Nanobody mutations at the surface of a gas vesicle protein

The target is a GvpL/GvpF family gas vesicle protein from Streptomyces.

Target sequence: MTEVITYAYAVARDTDGVLEAELSGLPGVADAPVHLVHTRHCDDEVAAASPVPAQDFQEAALRTHLEDLDWLESVARAHHRVIEALAARTTVLPLRLATVVAA

Starting nanobody, numbered sequentially along the chain: QVQLVESGGGLVQAGGSLRLSCTASGRTRGIIEVAWFRQAPGKERDRVSAIAIYGDYTWYHDSVKGRFTISRDNAKNTVYLQMNSLKPEDTAVYYCAAQLVIPTGGPGDYDYWGQGTQVTVSS

The two are predicted to dock like this:
Amino acid sequence: MTEVITYAYAVARDTDGVLEAELSGLPGVADAPVHLVHTRHCDDEVAAASPVPAQDFQEAALRTHLEDLDWLESVARAHHRVIEALAARTTVLPLRLATVVAA
Amino acid sequence: QVQLVESGGGLVQAGGSLRLSCTASGRTRGIIEVAWFRQAPGKERDRVSAIAIYGDYTWYHDSVKGRFTISRDNAKNTVYLQMNSLKPEDTAVYYCAAQLVIPTGGPGDYDYWGQGTQVTVSS
């Protein structure tokens, strides 16, 4: 059974509720869809995230991927594409490349 | 382990230019971002600019946009900060810092730091 974990791109502010529409159709890491998760910090604070396979993004897999420069380039470009899309609309706190949250 | 060494600081007149270098050595493969910070006497350390090691992403603090340019040469494990149109308020110790894709587990967002290089801009 393939387990998914959450890949987190950034924390951002979504005061007018339109940020999800701005991310519609934007491919994330591993071509995964990008969605918003409300944080516990305040009502208009969201995290942009994608579901990704645990077998590819858990720490042991990341250590193996350090040898794969094409993979690193692909993940970095997708990661920053999402951050730049958010930053065009709002204040963004970017997260470290390959920040994941276990389920 | 990663060691970061800054160079290129010095004394310059207002309106002048300096180019800072940050050279990384050791196990550099895992570095995914390098940032420049600065700290003036009695002030907190502020992030000035950052560059991704993979891809094309750069970031600048508003106070330096249009005047500072960050760049990298991955073959030399070196990141540069070209500082133009320098002002006395740019006077600070400048540090480079590196993020690893797999954090070292210590406090803070950056895993390794250089010793700093002094930049002094006279009026």

All structures and binding outcomes here are computed, and none is measured.

The first mutant is R29K/Y54D/I102L/D109E. In the starting nanobody, our initial baseline, R29 in CDR1 forms a salt bridge with target E67, and Y54 in CDR2 rests on target L69 and L72. In CDR3, I102 meets target R63, and D109 makes a backbone hydrogen bond to target R96. Modelled in complex with the target, this variant is seemingly a much weaker binder. It cannot be placed reliably, perhaps because aspartate is a poor partner for two leucines.

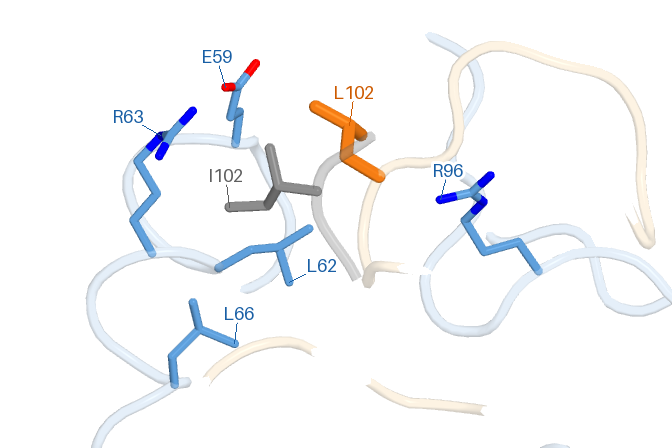
I102L laid onto the baseline pose near target L62, R63 and L66, with the old side chain gray, the new one orange and target residues blue. The close-ups each come from a single predicted structure, whose polar contacts are dashed; the text goes by what most predictions agree on, which may be fewer bonds.

R29V/I32L changes the CDR1 residues touching target E67 and L97, respectively. Compared with the baseline, it is predicted to reduce affinity. L32 reaches target L72 as well as L97, but V29 only grazes the surface, and binder G55 loses its backbone hydrogen bond to target E73. The lost polar contacts may outweigh the added packing.

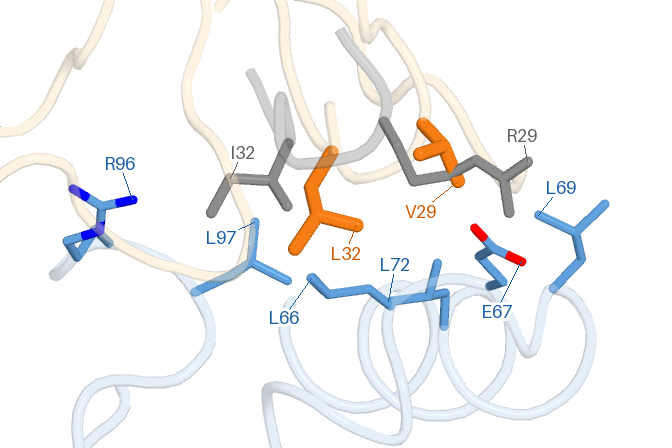
R29V and I32L beside target E67, L69, L72 and L97.

A52V/Y54P/I102W/G108A replaces the residues on target L69, L72 and R63, along with A52 and G108, which skim target H80 and R96. Adding these mutations is expected to make binding far weaker. No dependable pose emerges. Proline may distort CDR2, or tryptophan may be too bulky.

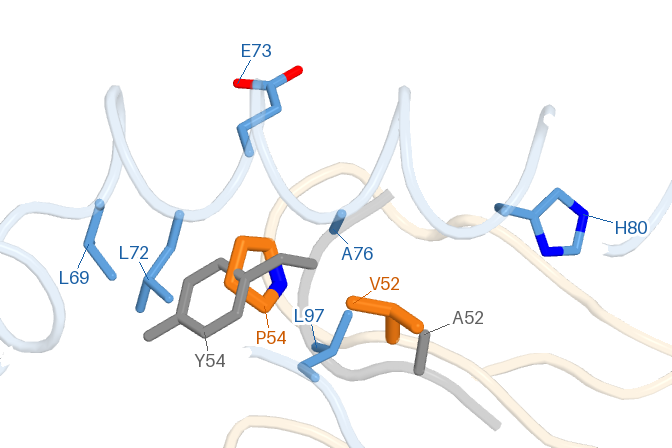
Y54P and A52V near target L69, L72 and H80.

In I32A/L100A/I102L/D109E, the outgoing isoleucines touch target L97 and R63, while L100 and D109 make backbone hydrogen bonds to target R96. The modelled variant is seemingly a stronger binder and becomes the baseline. All these contacts persist, and L102 also reaches target L62, although binder Y54 leaves target L69. Leucine's shape may suit this helix, but no single mutation can take the credit.

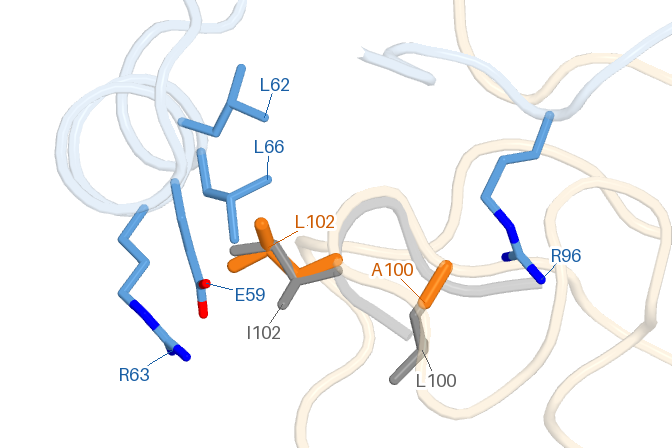
I102L and L100A with target L62, R63 and R96.

Next comes R29K/A32G/Y54Q/E109Y. Binder R29 now lies against target L66 and L69, A32 against target L97 and Y54 against target L72, while E109 bonds to target R96. Relative to the baseline, the mutant is predicted to reduce affinity sharply. Its placement is uncertain, but glycine and glutamine plausibly offer the target leucines too little nonpolar surface.

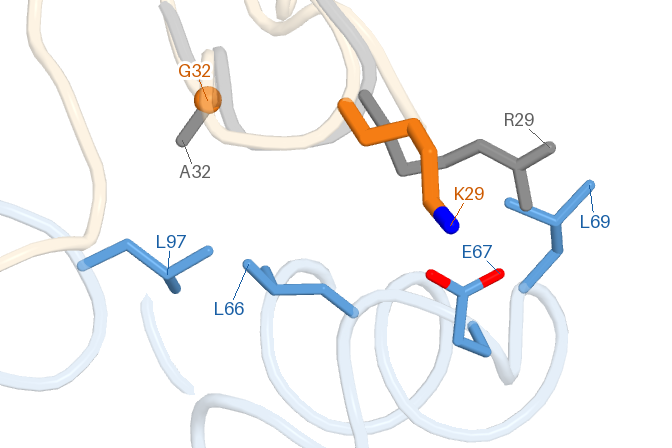
R29K and A32G laid onto the baseline pose near target L66, E67, L69 and L97.

Y57F/L102I/E109I/D111E alters Y57, which lies on target H80 and E84, and L102, on target L62 and R63. E109 and D111 both hold target R96, the latter by a salt bridge. These changes should, by prediction, make binding much weaker. Most contacts survive, but I109 loses the backbone hydrogen bond and binder R29 leaves target L66. A looser hold on the target arginine may be responsible.

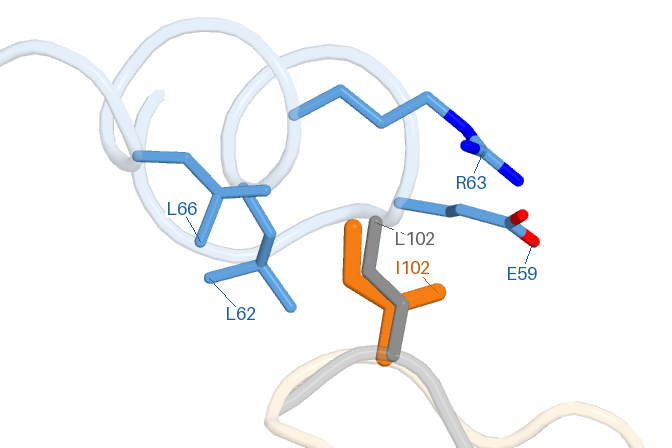
L102I beside target E59, L62, R63 and L66.

T104R/G108F changes two CDR3 residues that have no lasting contact with the target. In the modelled complex, this variant appears to bind more strongly, and it becomes the baseline. F108 lies across target L93, P94 and L95, whereas R104 only brushes target R96, and binder R29 loses its packing with target L66. Covering a hydrophobic patch is a plausible benefit, though the two mutations are not tested separately.

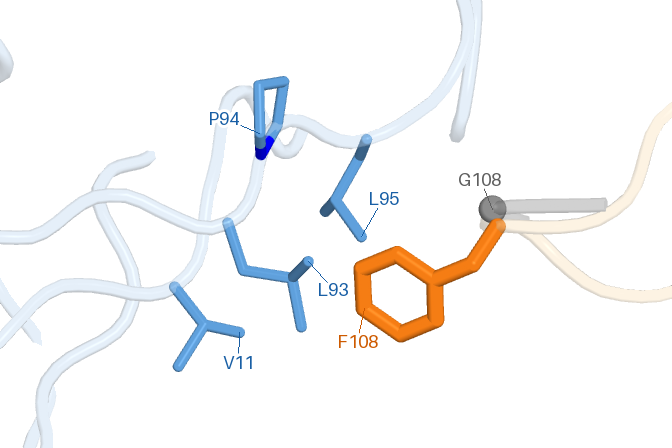
G108F with target V11, L93, P94 and L95.

R29Y/A52S/L102E/G106Y replaces R29 and A52, both in slight contact with the target, L102 on target L62 and R63, and G106, which now has a backbone hydrogen bond to target R96. Against the baseline, it is predicted to lower affinity greatly. There is no trustworthy pose. Glutamate may be unwelcome beside target L62 and the acidic E59, and tyrosine may crowd the loop.

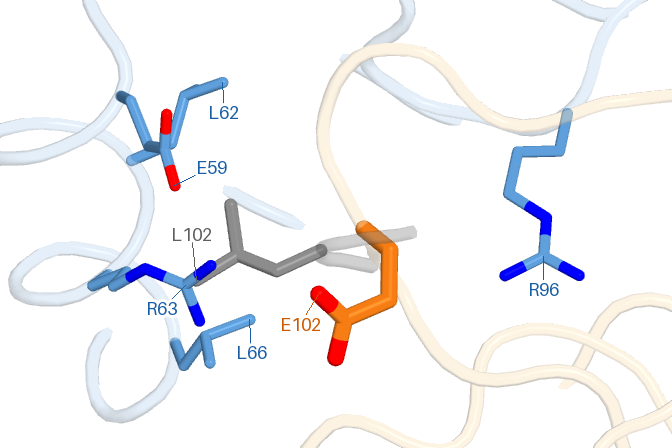
L102E near target E59, L62, R63 and R96.

A100G/E109G removes the side chains of two residues that make backbone hydrogen bonds to target R96. Adding the pair is expected to weaken binding considerably. Both bonds remain, but binder P107 loses its packing with target L95 and its backbone bond to target R96, and binder F108 leaves target L93. The glycines probably make CDR3 too flexible to keep neighbouring residues in place.

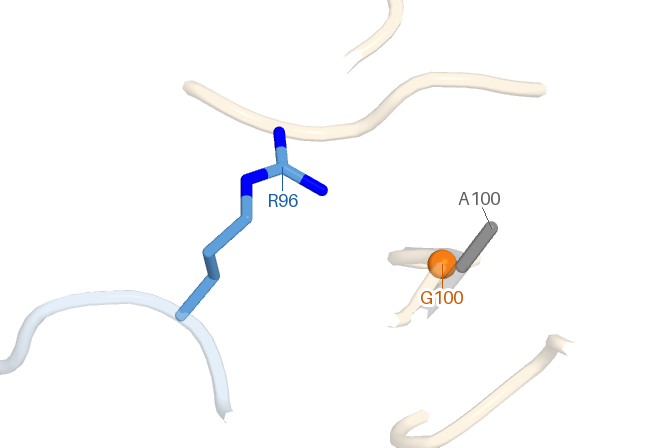
A100G beside target R96.

In Y54T/G55S/G105D/D111Q, the outgoing Y54 touches target L72 and E73, and D111 pairs with target R96. G55 skims target E73 and R77, and G105 skims target R96. The variant, as modelled, seems a far weaker binder. It finds no convincing pose, possibly because an aromatic contact and a salt bridge are removed together.

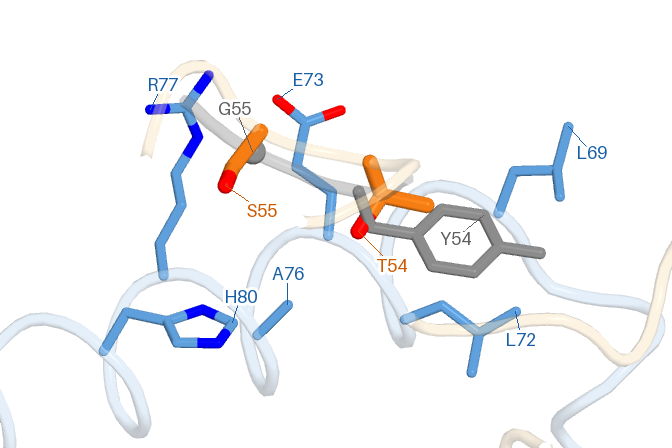
Y54T and G55S laid onto the baseline pose near target L72, E73 and R77.

Y57N/L102E replaces the ring on target H80 and E84 and the leucine on target L62 and R63. Compared with the baseline, it is predicted to cut affinity severely. The complex cannot be modelled with confidence. Both sites may need nonpolar packing, although either mutation could dominate the loss.

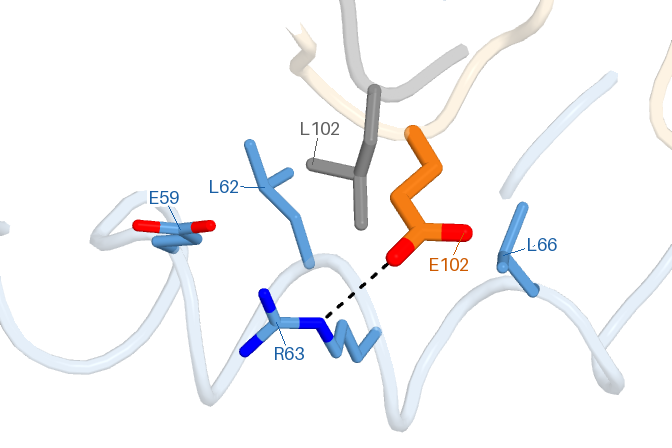
L102E with target E59, L62, R63 and L66.

A32S/F108N changes the alanine on target L97 and the phenylalanine on target L93, P94 and L95. Adding these mutations should leave predicted binding about the same, so the baseline stays. S32 keeps its contact, while N108 hardly meets the patch and binder P103 leaves target R96. However, binder R29 and G55 regain their bonds to target E67 and E73, which may compensate. The ring at 108 is apparently dispensable in this combination.

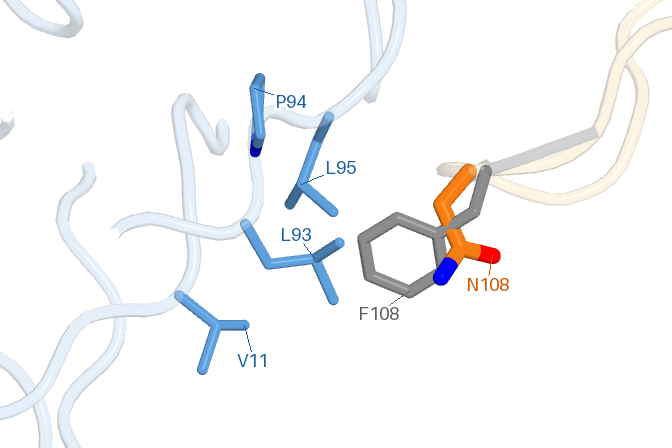
F108N beside target V11, L93, P94 and L95.

Y54R/G55L/D56E/Y57D rewrites the CDR2 stretch facing the target helix from L72 to E84, including the salt bridge between binder D56 and target R77. Modelled with the target, the variant looks a much weaker binder. No reliable pose is found. Losing both rings and placing an acid near target E84 are possible causes.

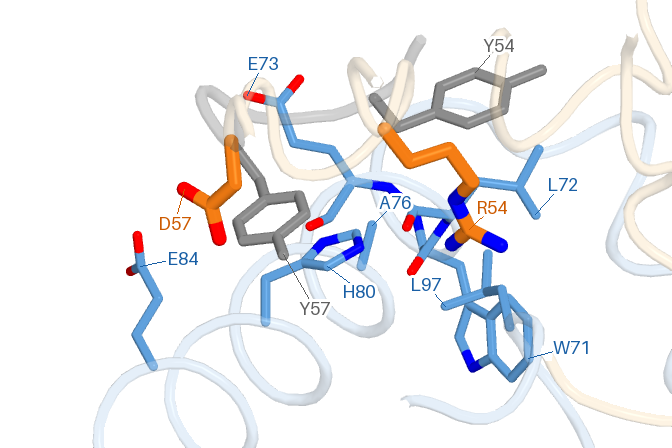
Y57D and Y54R laid onto the baseline pose near target L72, E73, H80 and E84.

Q99V/P103K/F108L/E109D changes three residues touching target R96, plus F108 on the hydrophobic patch. Relative to the baseline, it is predicted to reduce affinity greatly. V99, K103 and D109 all contact target R96, but L108 has no steady contact, and binder P107 loses its backbone bond to that arginine. Replacing a rigid proline may reshape the loop, and lysine brings a positive charge near another.

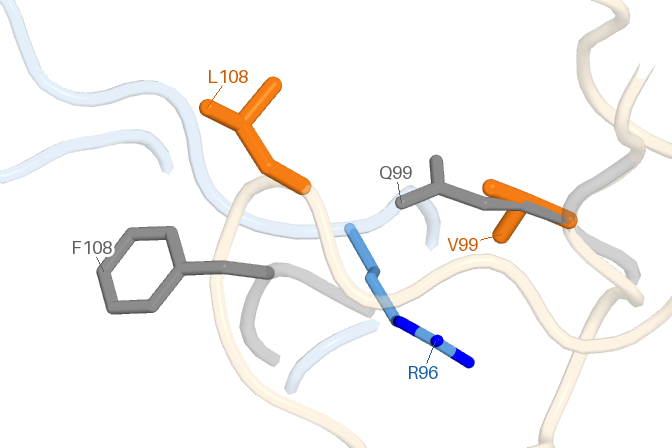
F108L and Q99V with target R96, the old binder laid onto the new pose.

A52G/Y54L/Y57F/P107N alters three CDR2 residues facing target L72, E73, H80 and E84, and the proline contacting target L95 and R96. These mutations are expected to make binding far weaker. With no secure pose, contacts cannot explain the result. Hydrophobicity alone may not replace the tyrosines, or the other changes may loosen both loops.

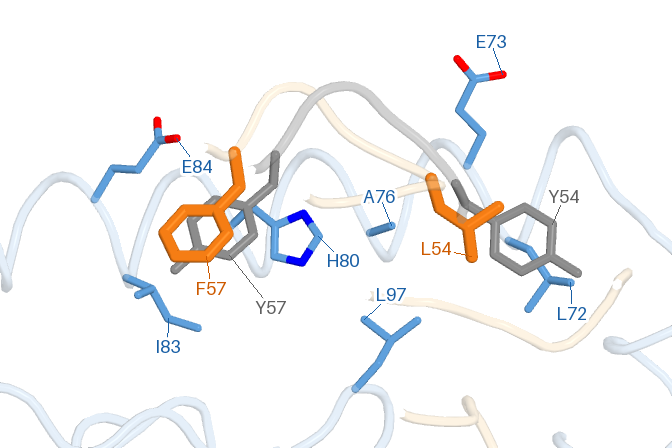
Y54L and Y57F near target L72, E73, H80 and E84.

E33D/G105E changes residues that lightly touch target H80 and R96, respectively. The modelled variant is seemingly no different as a binder, and the baseline is kept. D33 gains a hydrogen bond to target H80, while E105 remains peripheral. The new bond may merely repay the cost of displacing water.

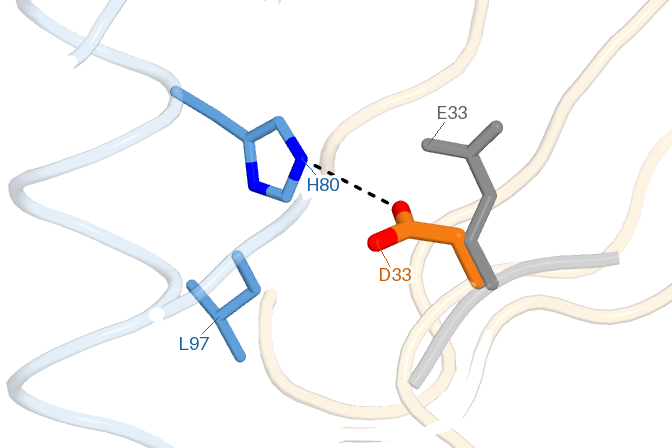
E33D beside target H80 and L97.

L102I/P107G replaces the leucine on target L62 and R63 and the proline on target L95 and R96. Compared with the baseline, it is predicted to preserve affinity, and it is not carried forward. I102 keeps both contacts and adds target E59. G107 gives up target L95 but retains the backbone-to-backbone bond with target R96, which suggests that this bond matters more than the proline ring.

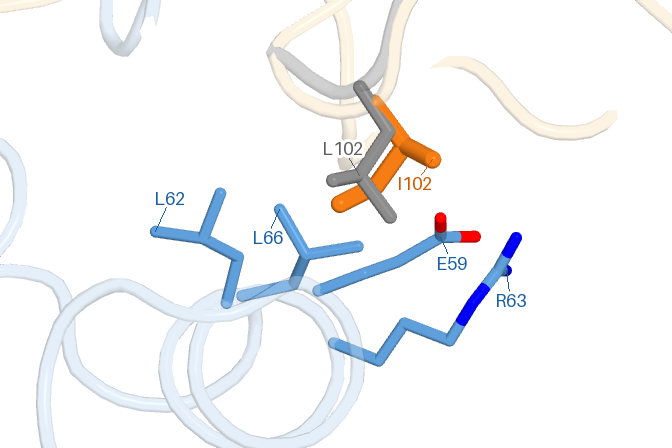
L102I near target E59, L62, R63 and L66.

E33S/F108Y changes the glutamate skimming target H80 and the ring on target L93, P94 and L95. Adding the pair is expected to make binding weaker. S33 makes no steady contact, Y108 misses target P94, and binder P103 leaves target R96. The extra hydroxyl may shift the ring, though the loss of binder E33 could also matter.

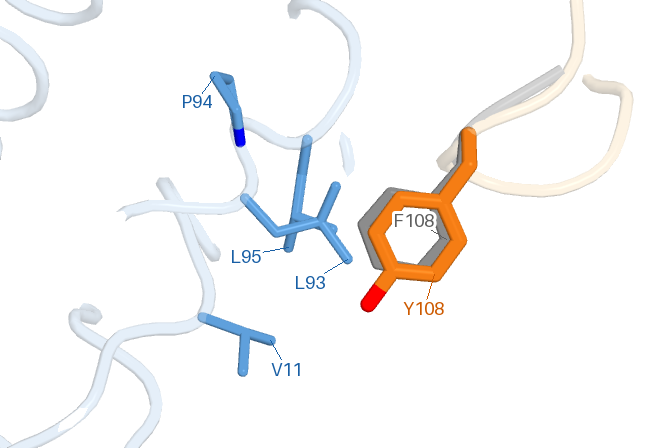
F108Y with target V11, L93, P94 and L95.

The best design overall carries I32A/L100A/I102L/T104R/G108F/D109E. It is predicted to bind far more strongly than the starting nanobody, and its interface is modelled with confidence.

Final sequence: QVQLVESGGGLVQAGGSLRLSCTASGRTRGIAEVAWFRQAPGKERDRVSAIAIYGDYTWYHDSVKGRFTISRDNAKNTVYLQMNSLKPEDTAVYYCAAQAVLPRGGPFEYDYWGQGTQVTVSS

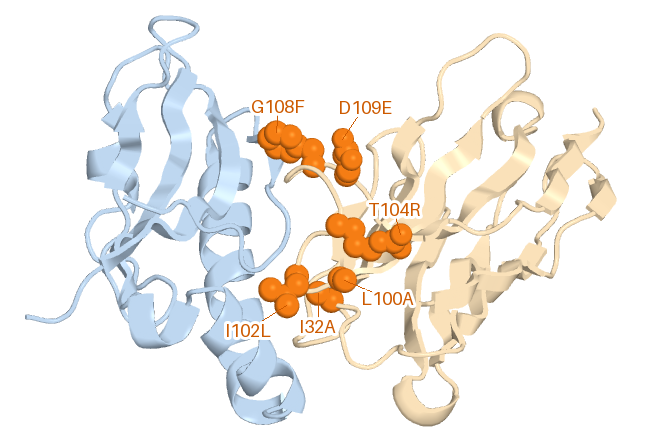
The whole final complex, with the target pale blue, the binder pale orange and side chains that differ from the start as orange spheres.

The predictions favor a CDR3 that surrounds target R96. Binder Q99 and P103 lie against it, A100, G106, P107 and E109 make backbone hydrogen bonds to it, and D111 supplies the opposite charge. Loop shape therefore seems important, with alanine at 100 and acids at 109 and 111 the favored combination. Nearby, binder V101 meets target L66, and position 102 suits leucine or isoleucine against target L62 and R63. Phenylalanine at 108 covers target L93 to L95, although asparagine is tolerated alongside A32S.

Elsewhere, the predictions favor a small residue at binder position 32 against target L97. In CDR2 they favor Y54 on target L72 and E73, an acidic D56 opposite target R77, and Y57 on target H80 and E84. They argue against replacing either tyrosine, putting glutamate at 102, or placing glycines at both 100 and 109. Every mutant combines several changes, so these preferences describe patterns across combinations and not isolated effects.